An arginine on a loop of the target, an MBG domain-containing protein from Algoriphagus aestuariicola, stands out as the lone positive charge in a site rich in small, polar and acidic residues. The binder is an antibody Fv, numbered sequentially along each chain. Every structure and binding outcome here is computed rather than measured.

Target sequence: EGNLEITERAIEVTADDQTKVYGEADPALTYQITSGSLAFSDAFTGALGRDAGEDVGNYAITQGTLALSSNYDLSFVEGNLEIT

Starting antibody: VH: QVQLVQSGGEVKKPGASVKVSCKASGYTFTNDQISWVRQAPGQGLEWMGWIIPADGQTNYEQKFQGRVTMTTDTSTGTAYMELRSLTSDDTAVYYCARIYQDKYNPDVTMYMDVWGQGTTVTVSS VL: DIQLTQSPDSLAVSLGERATINCKSSQSLYLKNLKKNALAWYQQKPGQPPKLLIYWASTRASGVPDRFSGSGSGTDFTLTISSLQAEDVAVYYCQQLAGVPWTFGGGTKVDIK

Structure prediction before any mutation:
């Protein structure tokens, strides 16, 4: 008698860098799958976030609530929002 | 005041289509997602799919794939759900709901936090 | 797909007594990056849309009375109404948002005994 073990599917997501001018609304925060892939018709839930602030400077673009089910081992690489 | 206001009830014949509108107000429409959920008389809640107004991306539950189209008009802050090839099994109350996102504080993010009042669709010959 | 099984289907509880509703998931709802379980609870009264009660399994939504609490993790979750009030007569649904399709439990009808 044997067993089938199903292990987590590895996937890496990298946030795209963004820029905006002081006083303007944030651009849409976007990302790319940079390693692995989604299986079946699976999709991400949630959305990216960022460090708070509106002064000129640099702010990490974070994973926020972006998530996949427990079938995935999701790795995230932060991006940067530059306010100029 | 965050609010979702849906179009009025409709009576349709089998084979027809229905398009339900969901007008959002009180928040930046493109910051959040819209999900559609229906409830047949005396039955539980059935998730139909969601749409991301910022880019138009959708995900439909397999049961509705091919029959449903979800769209938005970002200039008016309105989401739409069109269901085609109606049968009596599609008689239900159809809800839109906002999926709130807070990009600075994910701990306060609530999933379906604001619901529309519902739109009754009756499919009868 | 992630299946959610609620129990019981219906429940009668005396005013002021504790009501307990269970929701069991076919897969873990734990999201590692958030260290949270993606489970929500809703209350629905006749003729009304559902109302969010609990998100992240245990966080009470704004304006929800203290008598409502959520607990559990992984695959097993509980909604508790510590002292049932007349206005709590409703159907209660759990929902998972850990993986699409976002499925609901079958509902638990709560009545006064």

At the start, the third heavy-chain binding loop meets that arginine, target Arg50, while the light-chain loops reach target Ala43, Thr45 and the stretch from Gln63 to Asn71. Each design is made from, and compared with, the best so far, called the baseline.

With heavy-chain Gln101Gly and light-chain Ser28Thr and Leu34Ile, would the antibody hold the target more firmly?

Prediction: No, less firmly. In the baseline, Gln101 rests against target Gly46, the Ser28 backbone hydrogen-bonds to target Ser70, and Leu34 lies on target Thr65. The new complex cannot be modelled reliably, so no single swap can be blamed.

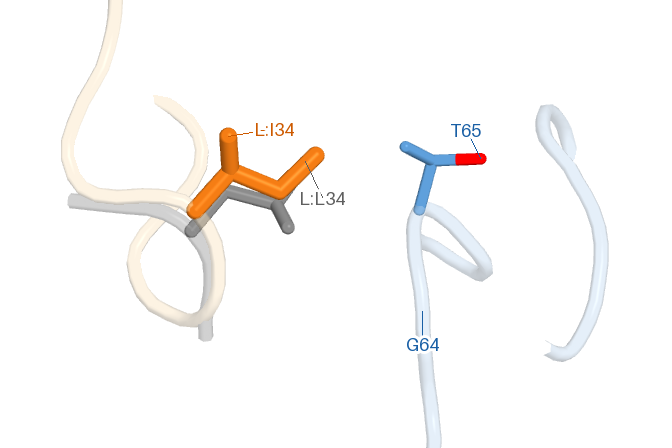
Light-chain Leu34Ile near target Gly64 and Thr65, with the old side chain gray, the new one orange and target residues blue. Each close-up shows one of several predicted models, with close polar atoms joined by dashes; a bond that most other predictions lack is treated as absent in the text.

Does light-chain Ala98Gln damage binding?

Prediction: It does; binding suffers badly. Ala98 pairs with target Ser69 through a hydrogen bond between their backbones, and with glutamine no dependable binding position emerges. Such a close approach may leave little room for a long side chain.

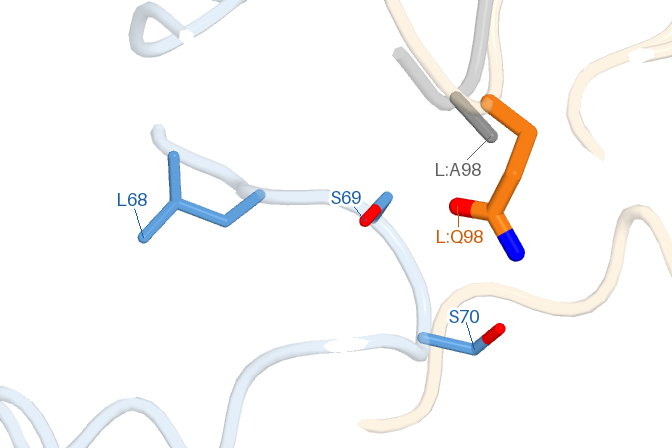
Light-chain Ala98Gln beside target Leu68, Ser69 and Ser70.

Is binding up, down or flat after heavy-chain Lys103Leu with light-chain Leu34Met and Val100Arg?

Prediction: Down. Lys103 forms a salt bridge with target Asp26 and a backbone hydrogen bond with target Arg50, while Leu34 and Val100 touch target Thr65 and Ala43. The new contacts are uncertain. Leucine cannot form a salt bridge, and arginine may suit a small nonpolar contact poorly, but these effects are not separated.

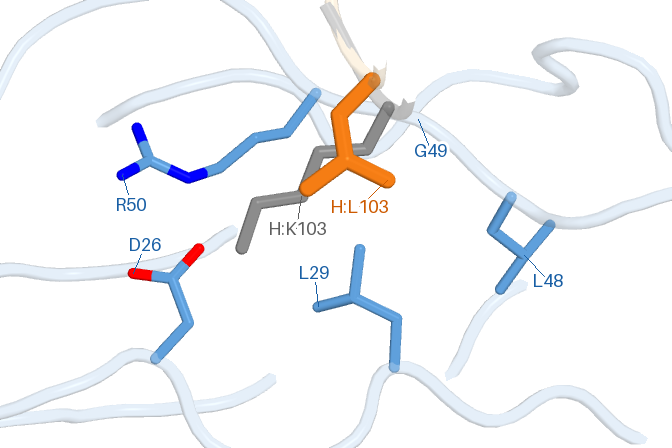
Heavy-chain Lys103Leu with target Asp26, Leu29 and Arg50.

What does light-chain Leu31Thr do to binding?

Prediction: Nothing notable; binding holds steady. Leucine leans on target Ala67, whereas the shorter threonine makes no lasting contact. Light-chain Asn33 gains a hydrogen bond to the backbone of target Gly64, which may offset the loss. The baseline keeps its leucine.

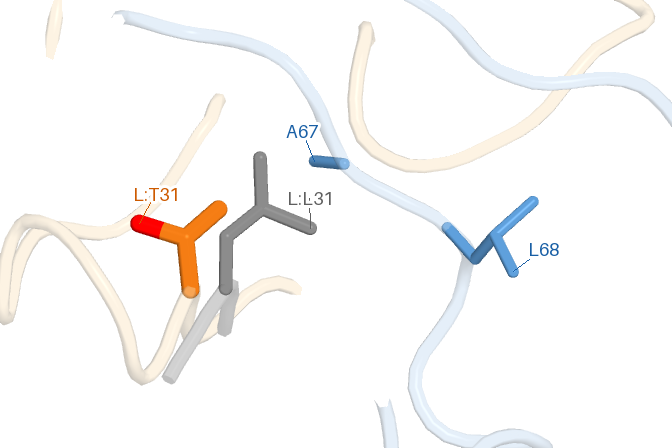
Light-chain Leu31Thr near target Ala67 and Leu68.

What is the call on heavy-chain Lys103Arg and Thr109Leu with light-chain Asn33Asp: keep, cut or indifferent?

Prediction: Cut; binding worsens. In the baseline, Lys103 pairs with target Asp26, Thr109 grazes target Thr65, and Asn33 touches target Gln63 and bonds to the backbone of target Leu66. The variant yields no trustworthy complex. Arginine preserves the charge but changes its shape, and aspartate loses asparagine's hydrogen-bond donor; either could matter, as could the leucine.

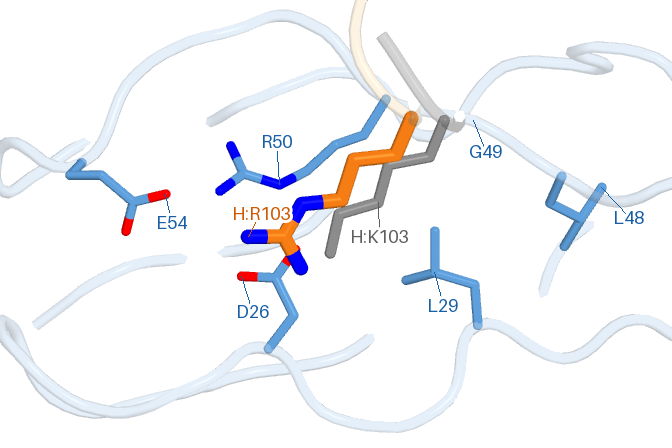
Heavy-chain Lys103Arg with target Asp26, Arg50 and Glu54.

What is heavy-chain Tyr104His likely to do to binding?

Prediction: Likely diminish it. Tyrosine spreads across target Arg50, Asp51 and Ala52 and hydrogen-bonds to the arginine. The histidine design cannot be placed with confidence, but its smaller ring probably cannot match that coverage and reach.

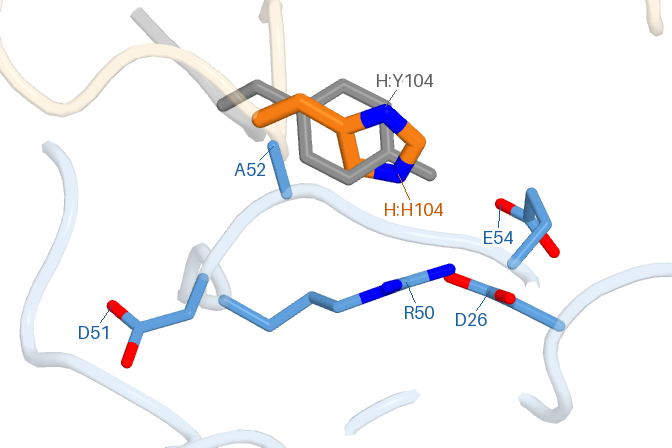
Heavy-chain Tyr104His beside target Arg50, Asp51 and Ala52.

Would light-chain Trp102Gln give the antibody a firmer hold?

Prediction: Yes, a firmer one. Tryptophan presses on target Thr45, which glutamine only brushes. Meanwhile, the light-chain Leu97 backbone gains a hydrogen bond to that threonine, and heavy-chain Lys103 and Met110 settle against target Arg50 and Thr65, respectively. Removing the bulky ring may let the neighbouring loops sit closer. This design becomes the baseline.

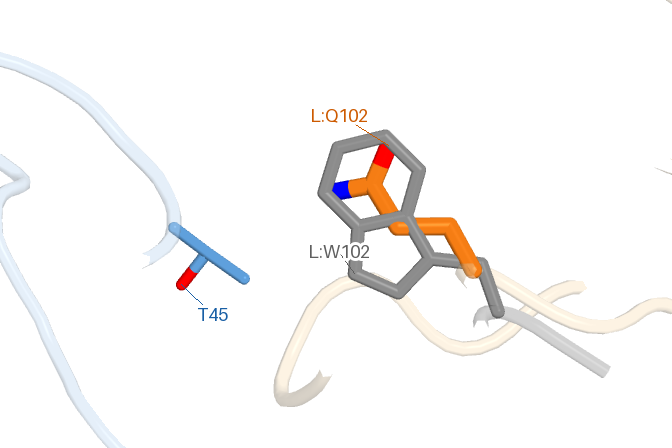
Light-chain Trp102Gln next to target Thr45.

Does heavy-chain Lys103Thr with light-chain Leu97Met and Ala98Phe harm binding?

Prediction: It does, severely. In this baseline, Lys103 bridges to target Asp26, Leu97 bonds to target Thr45, and Ala98 skims target Thr45, Leu68 and Ser69. No convincing arrangement is found after the swaps. The lost charge and a large ring at position 98 are both plausible causes.

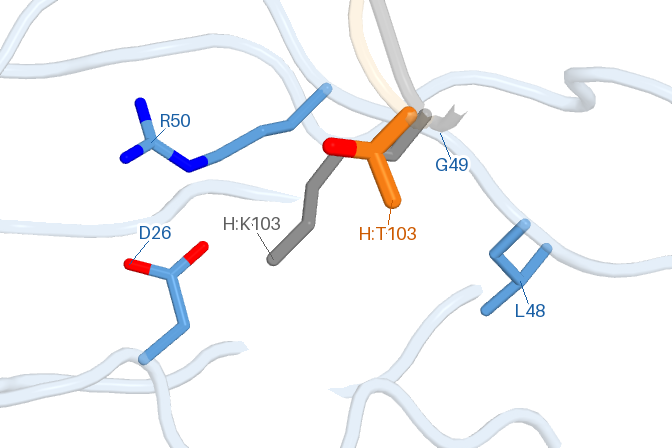
Heavy-chain Lys103Thr with target Asp26, Gly49 and Arg50.

Up, down or flat: where does binding go with light-chain Gly99Pro?

Prediction: Down. Glycine scarcely meets target Thr45. Proline makes contact with target Ser69, but heavy-chain Gln101 loses a hydrogen bond to target Thr65. The loop may need glycine's backbone freedom more than it needs the new contact.

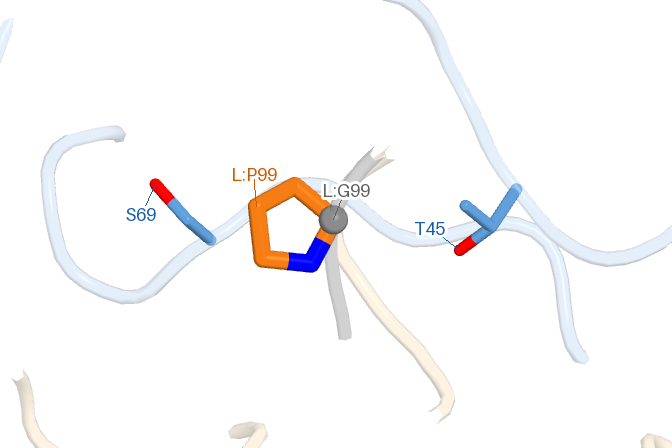
Light-chain Gly99Pro near target Thr45 and Ser69.

How does heavy-chain Tyr104Trp affect binding?

Prediction: It weakens binding. Tryptophan still covers target Arg50, Asp51 and Ala52, but the hydrogen bond to the arginine disappears, and heavy-chain Lys103 comes away from target Gly49. Together with the histidine result, this suggests that an aromatic ring alone cannot replace tyrosine's shape and hydroxyl.

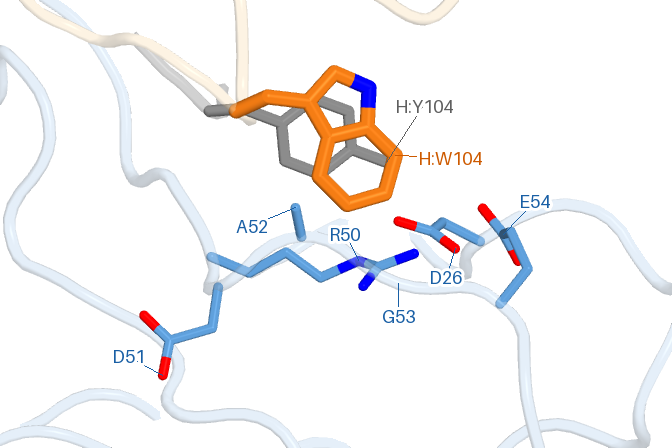
Heavy-chain Tyr104Trp with target Arg50, Asp51 and Ala52.

Keep, cut or indifferent: heavy-chain Asn59Arg and Tyr104Gly with light-chain Ala98Pro?

Prediction: Cut; binding worsens sharply. Asn59 makes only glancing contact with target Ala43, as Ala98 does around target Thr45, while Tyr104 lies along the target's Arg50 loop. The new complex is too uncertain to interpret. Losing the whole tyrosine side chain is a likely cost, though this design does not isolate it.

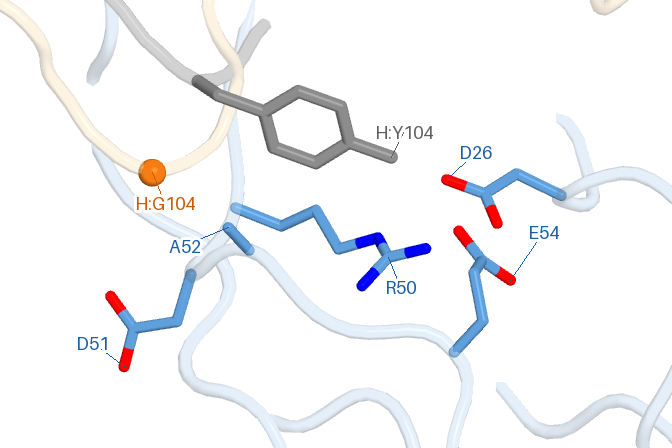
Heavy-chain Tyr104Gly near target Arg50, Asp51 and Ala52.

What is light-chain Ala98Pro likely to do on its own?

Prediction: Likely enhance binding. Where alanine skims the surface, proline's backbone accepts a hydrogen bond from target Thr45, perhaps because the compact ring holds the loop in a suitable shape. Light-chain Gln27 moves its hydrogen bond from target Asn71 to Ser70, light-chain Lys32 moves its salt bridge from target Glu8 to Asp73, and heavy-chain Gln101 loses its bond to target Thr65. Proline joins the baseline, and the previous design's decline now points toward its heavy-chain swaps.

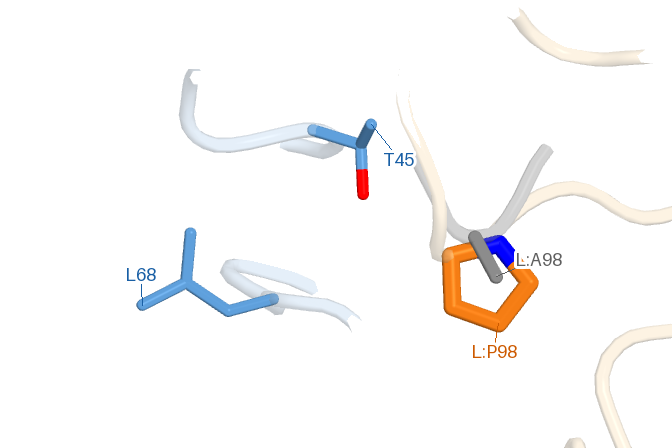
Light-chain Ala98Pro beside target Thr45 and Leu68.

With heavy-chain Gln57Glu, would the antibody hold on more firmly?

Prediction: No, about as firmly as before. Neither side chain keeps in contact with the target, so the added negative charge seems to have little to act on. The swap is not carried forward.

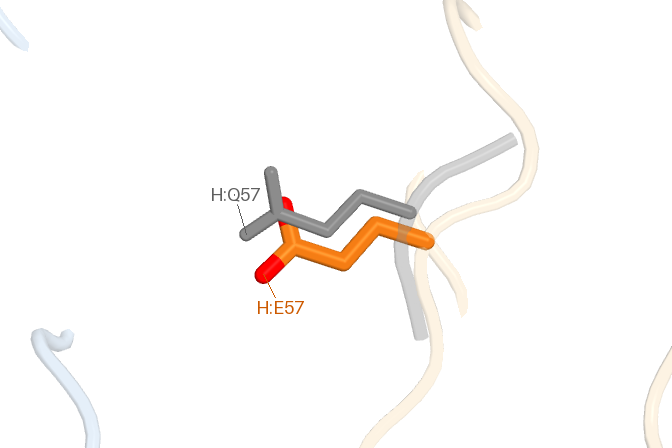
Heavy-chain Gln57Glu, with no target residue close enough to draw.

Is heavy-chain Asp55Asn damaging to binding?

Prediction: It isn't; binding is stable. Neither aspartate nor asparagine engages the target steadily here. Heavy-chain Tyr104 loses its contact with target Asp51 at no evident cost, and the baseline stays as it is.

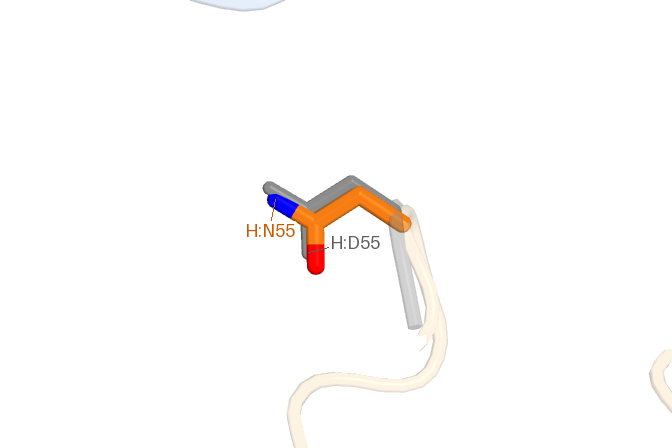
Heavy-chain Asp55Asn, with no target residue near enough to show.

Does binding go up, go down or stay flat with heavy-chain Val108Lys and Met110Ser plus light-chain Leu97Met?

Prediction: Up. Position 108 has no steady target contact before or after, Ser110 gives up methionine's contact with target Thr65, and Met97 retains the backbone bond to target Thr45. Elsewhere, light-chain Trp56 now meets target Thr65 and heavy-chain Lys103 reaches target Leu29, while heavy-chain Tyr104 loses a hydrogen bond to target Glu54. The gain may come from indirect repacking, with no one swap earning the credit. All three enter the baseline.

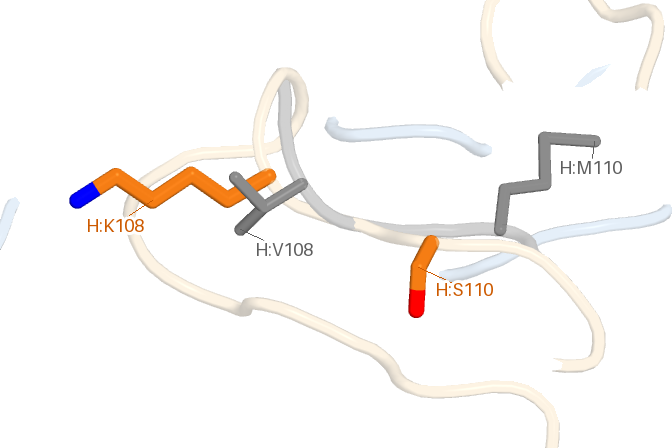
Heavy-chain Met110Ser and Val108Lys, with the old binder laid onto the new pose and no target residue close enough to draw.

What does light-chain Ser28Thr do to binding by itself?

Prediction: Nothing notable. Serine and threonine both just graze target Ser70, so the extra methyl group appears to add little, and the baseline keeps serine. This hints that the swap's companions caused the earlier loss, although the surrounding sequence has since changed.

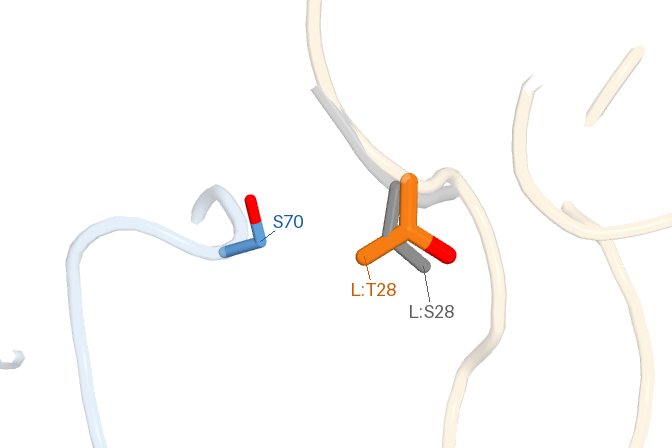
Light-chain Ser28Thr next to target Ser70.

Are heavy-chain Tyr104Phe and Pro106Thr with light-chain Val100Glu a keep, a cut or a matter of indifference?

Prediction: A cut; binding is far worse. Phenylalanine still lies on target Arg50 but has no hydroxyl to bond with it. Thr106 keeps proline's contact with target Gly64 and adds target Thr65, while Glu100 replaces valine against target Ala43. Heavy-chain Lys103 loses its packing against target Leu29 and Arg50, and light-chain Gln102 against target Thr45. The missing hydroxyl, a looser loop and a charge at a nonpolar contact could each contribute.

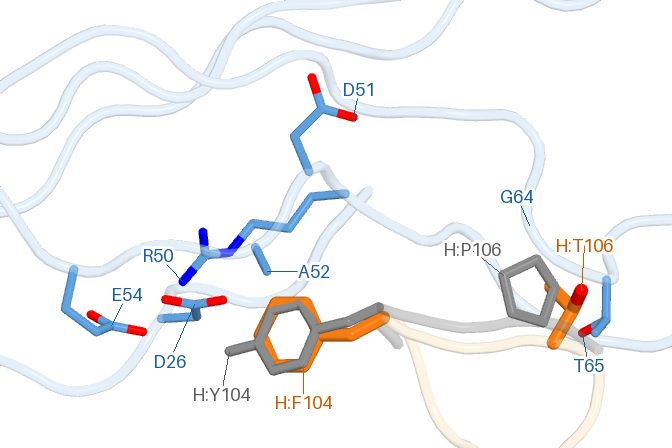
Heavy-chain Tyr104Phe and Pro106Thr with target Arg50, Ala52, Gly64 and Thr65.

What are light-chain Gln27Ser, Asn33Tyr and Pro98Thr likely to do to binding?

Prediction: Likely diminish it greatly. The shorter Ser27 loses glutamine's hydrogen bonding to target Ser70. Tyr33 stays against target Gln63 but drops the bond to the backbone of target Gly64, and Thr98 lacks proline's backbone bond to target Thr45. Light-chain Lys32 returns from target Asp73 to Glu8, and light-chain Trp56 and Gln102 slip off target Thr65 and Thr45. The lost hydrogen bonds plausibly explain the drop, though their shares are unknown.

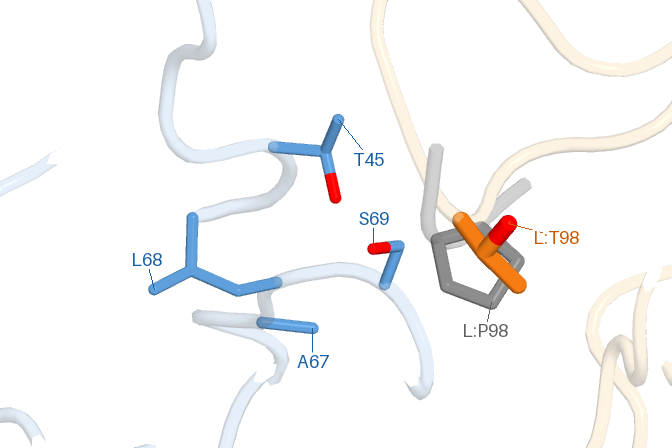
Light-chain Pro98Thr among target Thr45, Ala67, Leu68 and Ser69.

The best design overall carries heavy-chain Val108Lys and Met110Ser with light-chain Leu97Met, Ala98Pro and Trp102Gln. It is predicted to bind far better than the starting antibody, with moderate confidence in the modelled interface.

Final antibody: VH: QVQLVQSGGEVKKPGASVKVSCKASGYTFTNDQISWVRQAPGQGLEWMGWIIPADGQTNYEQKFQGRVTMTTDTSTGTAYMELRSLTSDDTAVYYCARIYQDKYNPDKTSYMDVWGQGTTVTVSS VL: DIQLTQSPDSLAVSLGERATINCKSSQSLYLKNLKKNALAWYQQKPGQPPKLLIYWASTRASGVPDRFSGSGSGTDFTLTISSLQAEDVAVYYCQQMPGVPQTFGGGTKVDIK

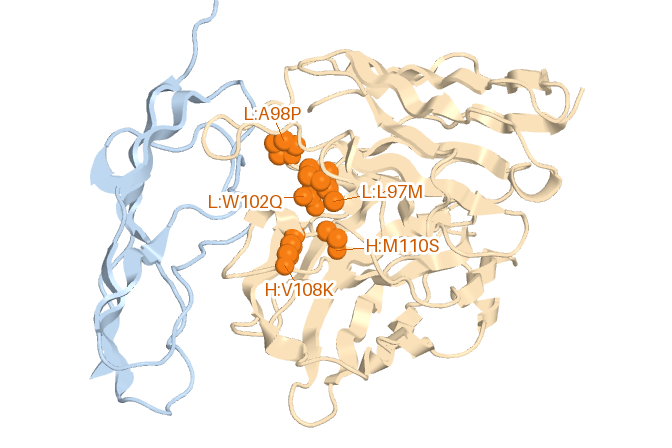
The whole final complex, with the target pale blue, the binder pale orange and side chains that differ from the start as orange spheres.

Around target Arg50, the predictions favor keeping heavy-chain Tyr104, whose ring covers the loop while its hydroxyl offers a hydrogen bond. Histidine and tryptophan each fall short there. They also favor heavy-chain Lys103, which pairs with target Asp26 despite the arginine's like charge nearby, although its replacements appear only alongside other swaps.

Around target Thr45, the predictions favor a close approach by the antibody's backbone at light-chain positions 97 and 98. That goes with compact, rigid proline at 98, flexible glycine at 99, and glutamine in place of tryptophan at 102. Long or bulky side chains at 98 and proline at 99 are expected to weaken binding.

The remaining preferences rest on grouped swaps and are less certain. The predictions favor hydrogen-bonding amides at light-chain 27 and 33, facing target Ser70 and Gly64, and nonpolar valine over a charged residue at light-chain 100, facing target Ala43. Heavy-chain Lys108 and Ser110 with light-chain Met97 are favored as a set, while charge changes at heavy-chain 55 and 57, outside the contact surface, bring no predicted gain.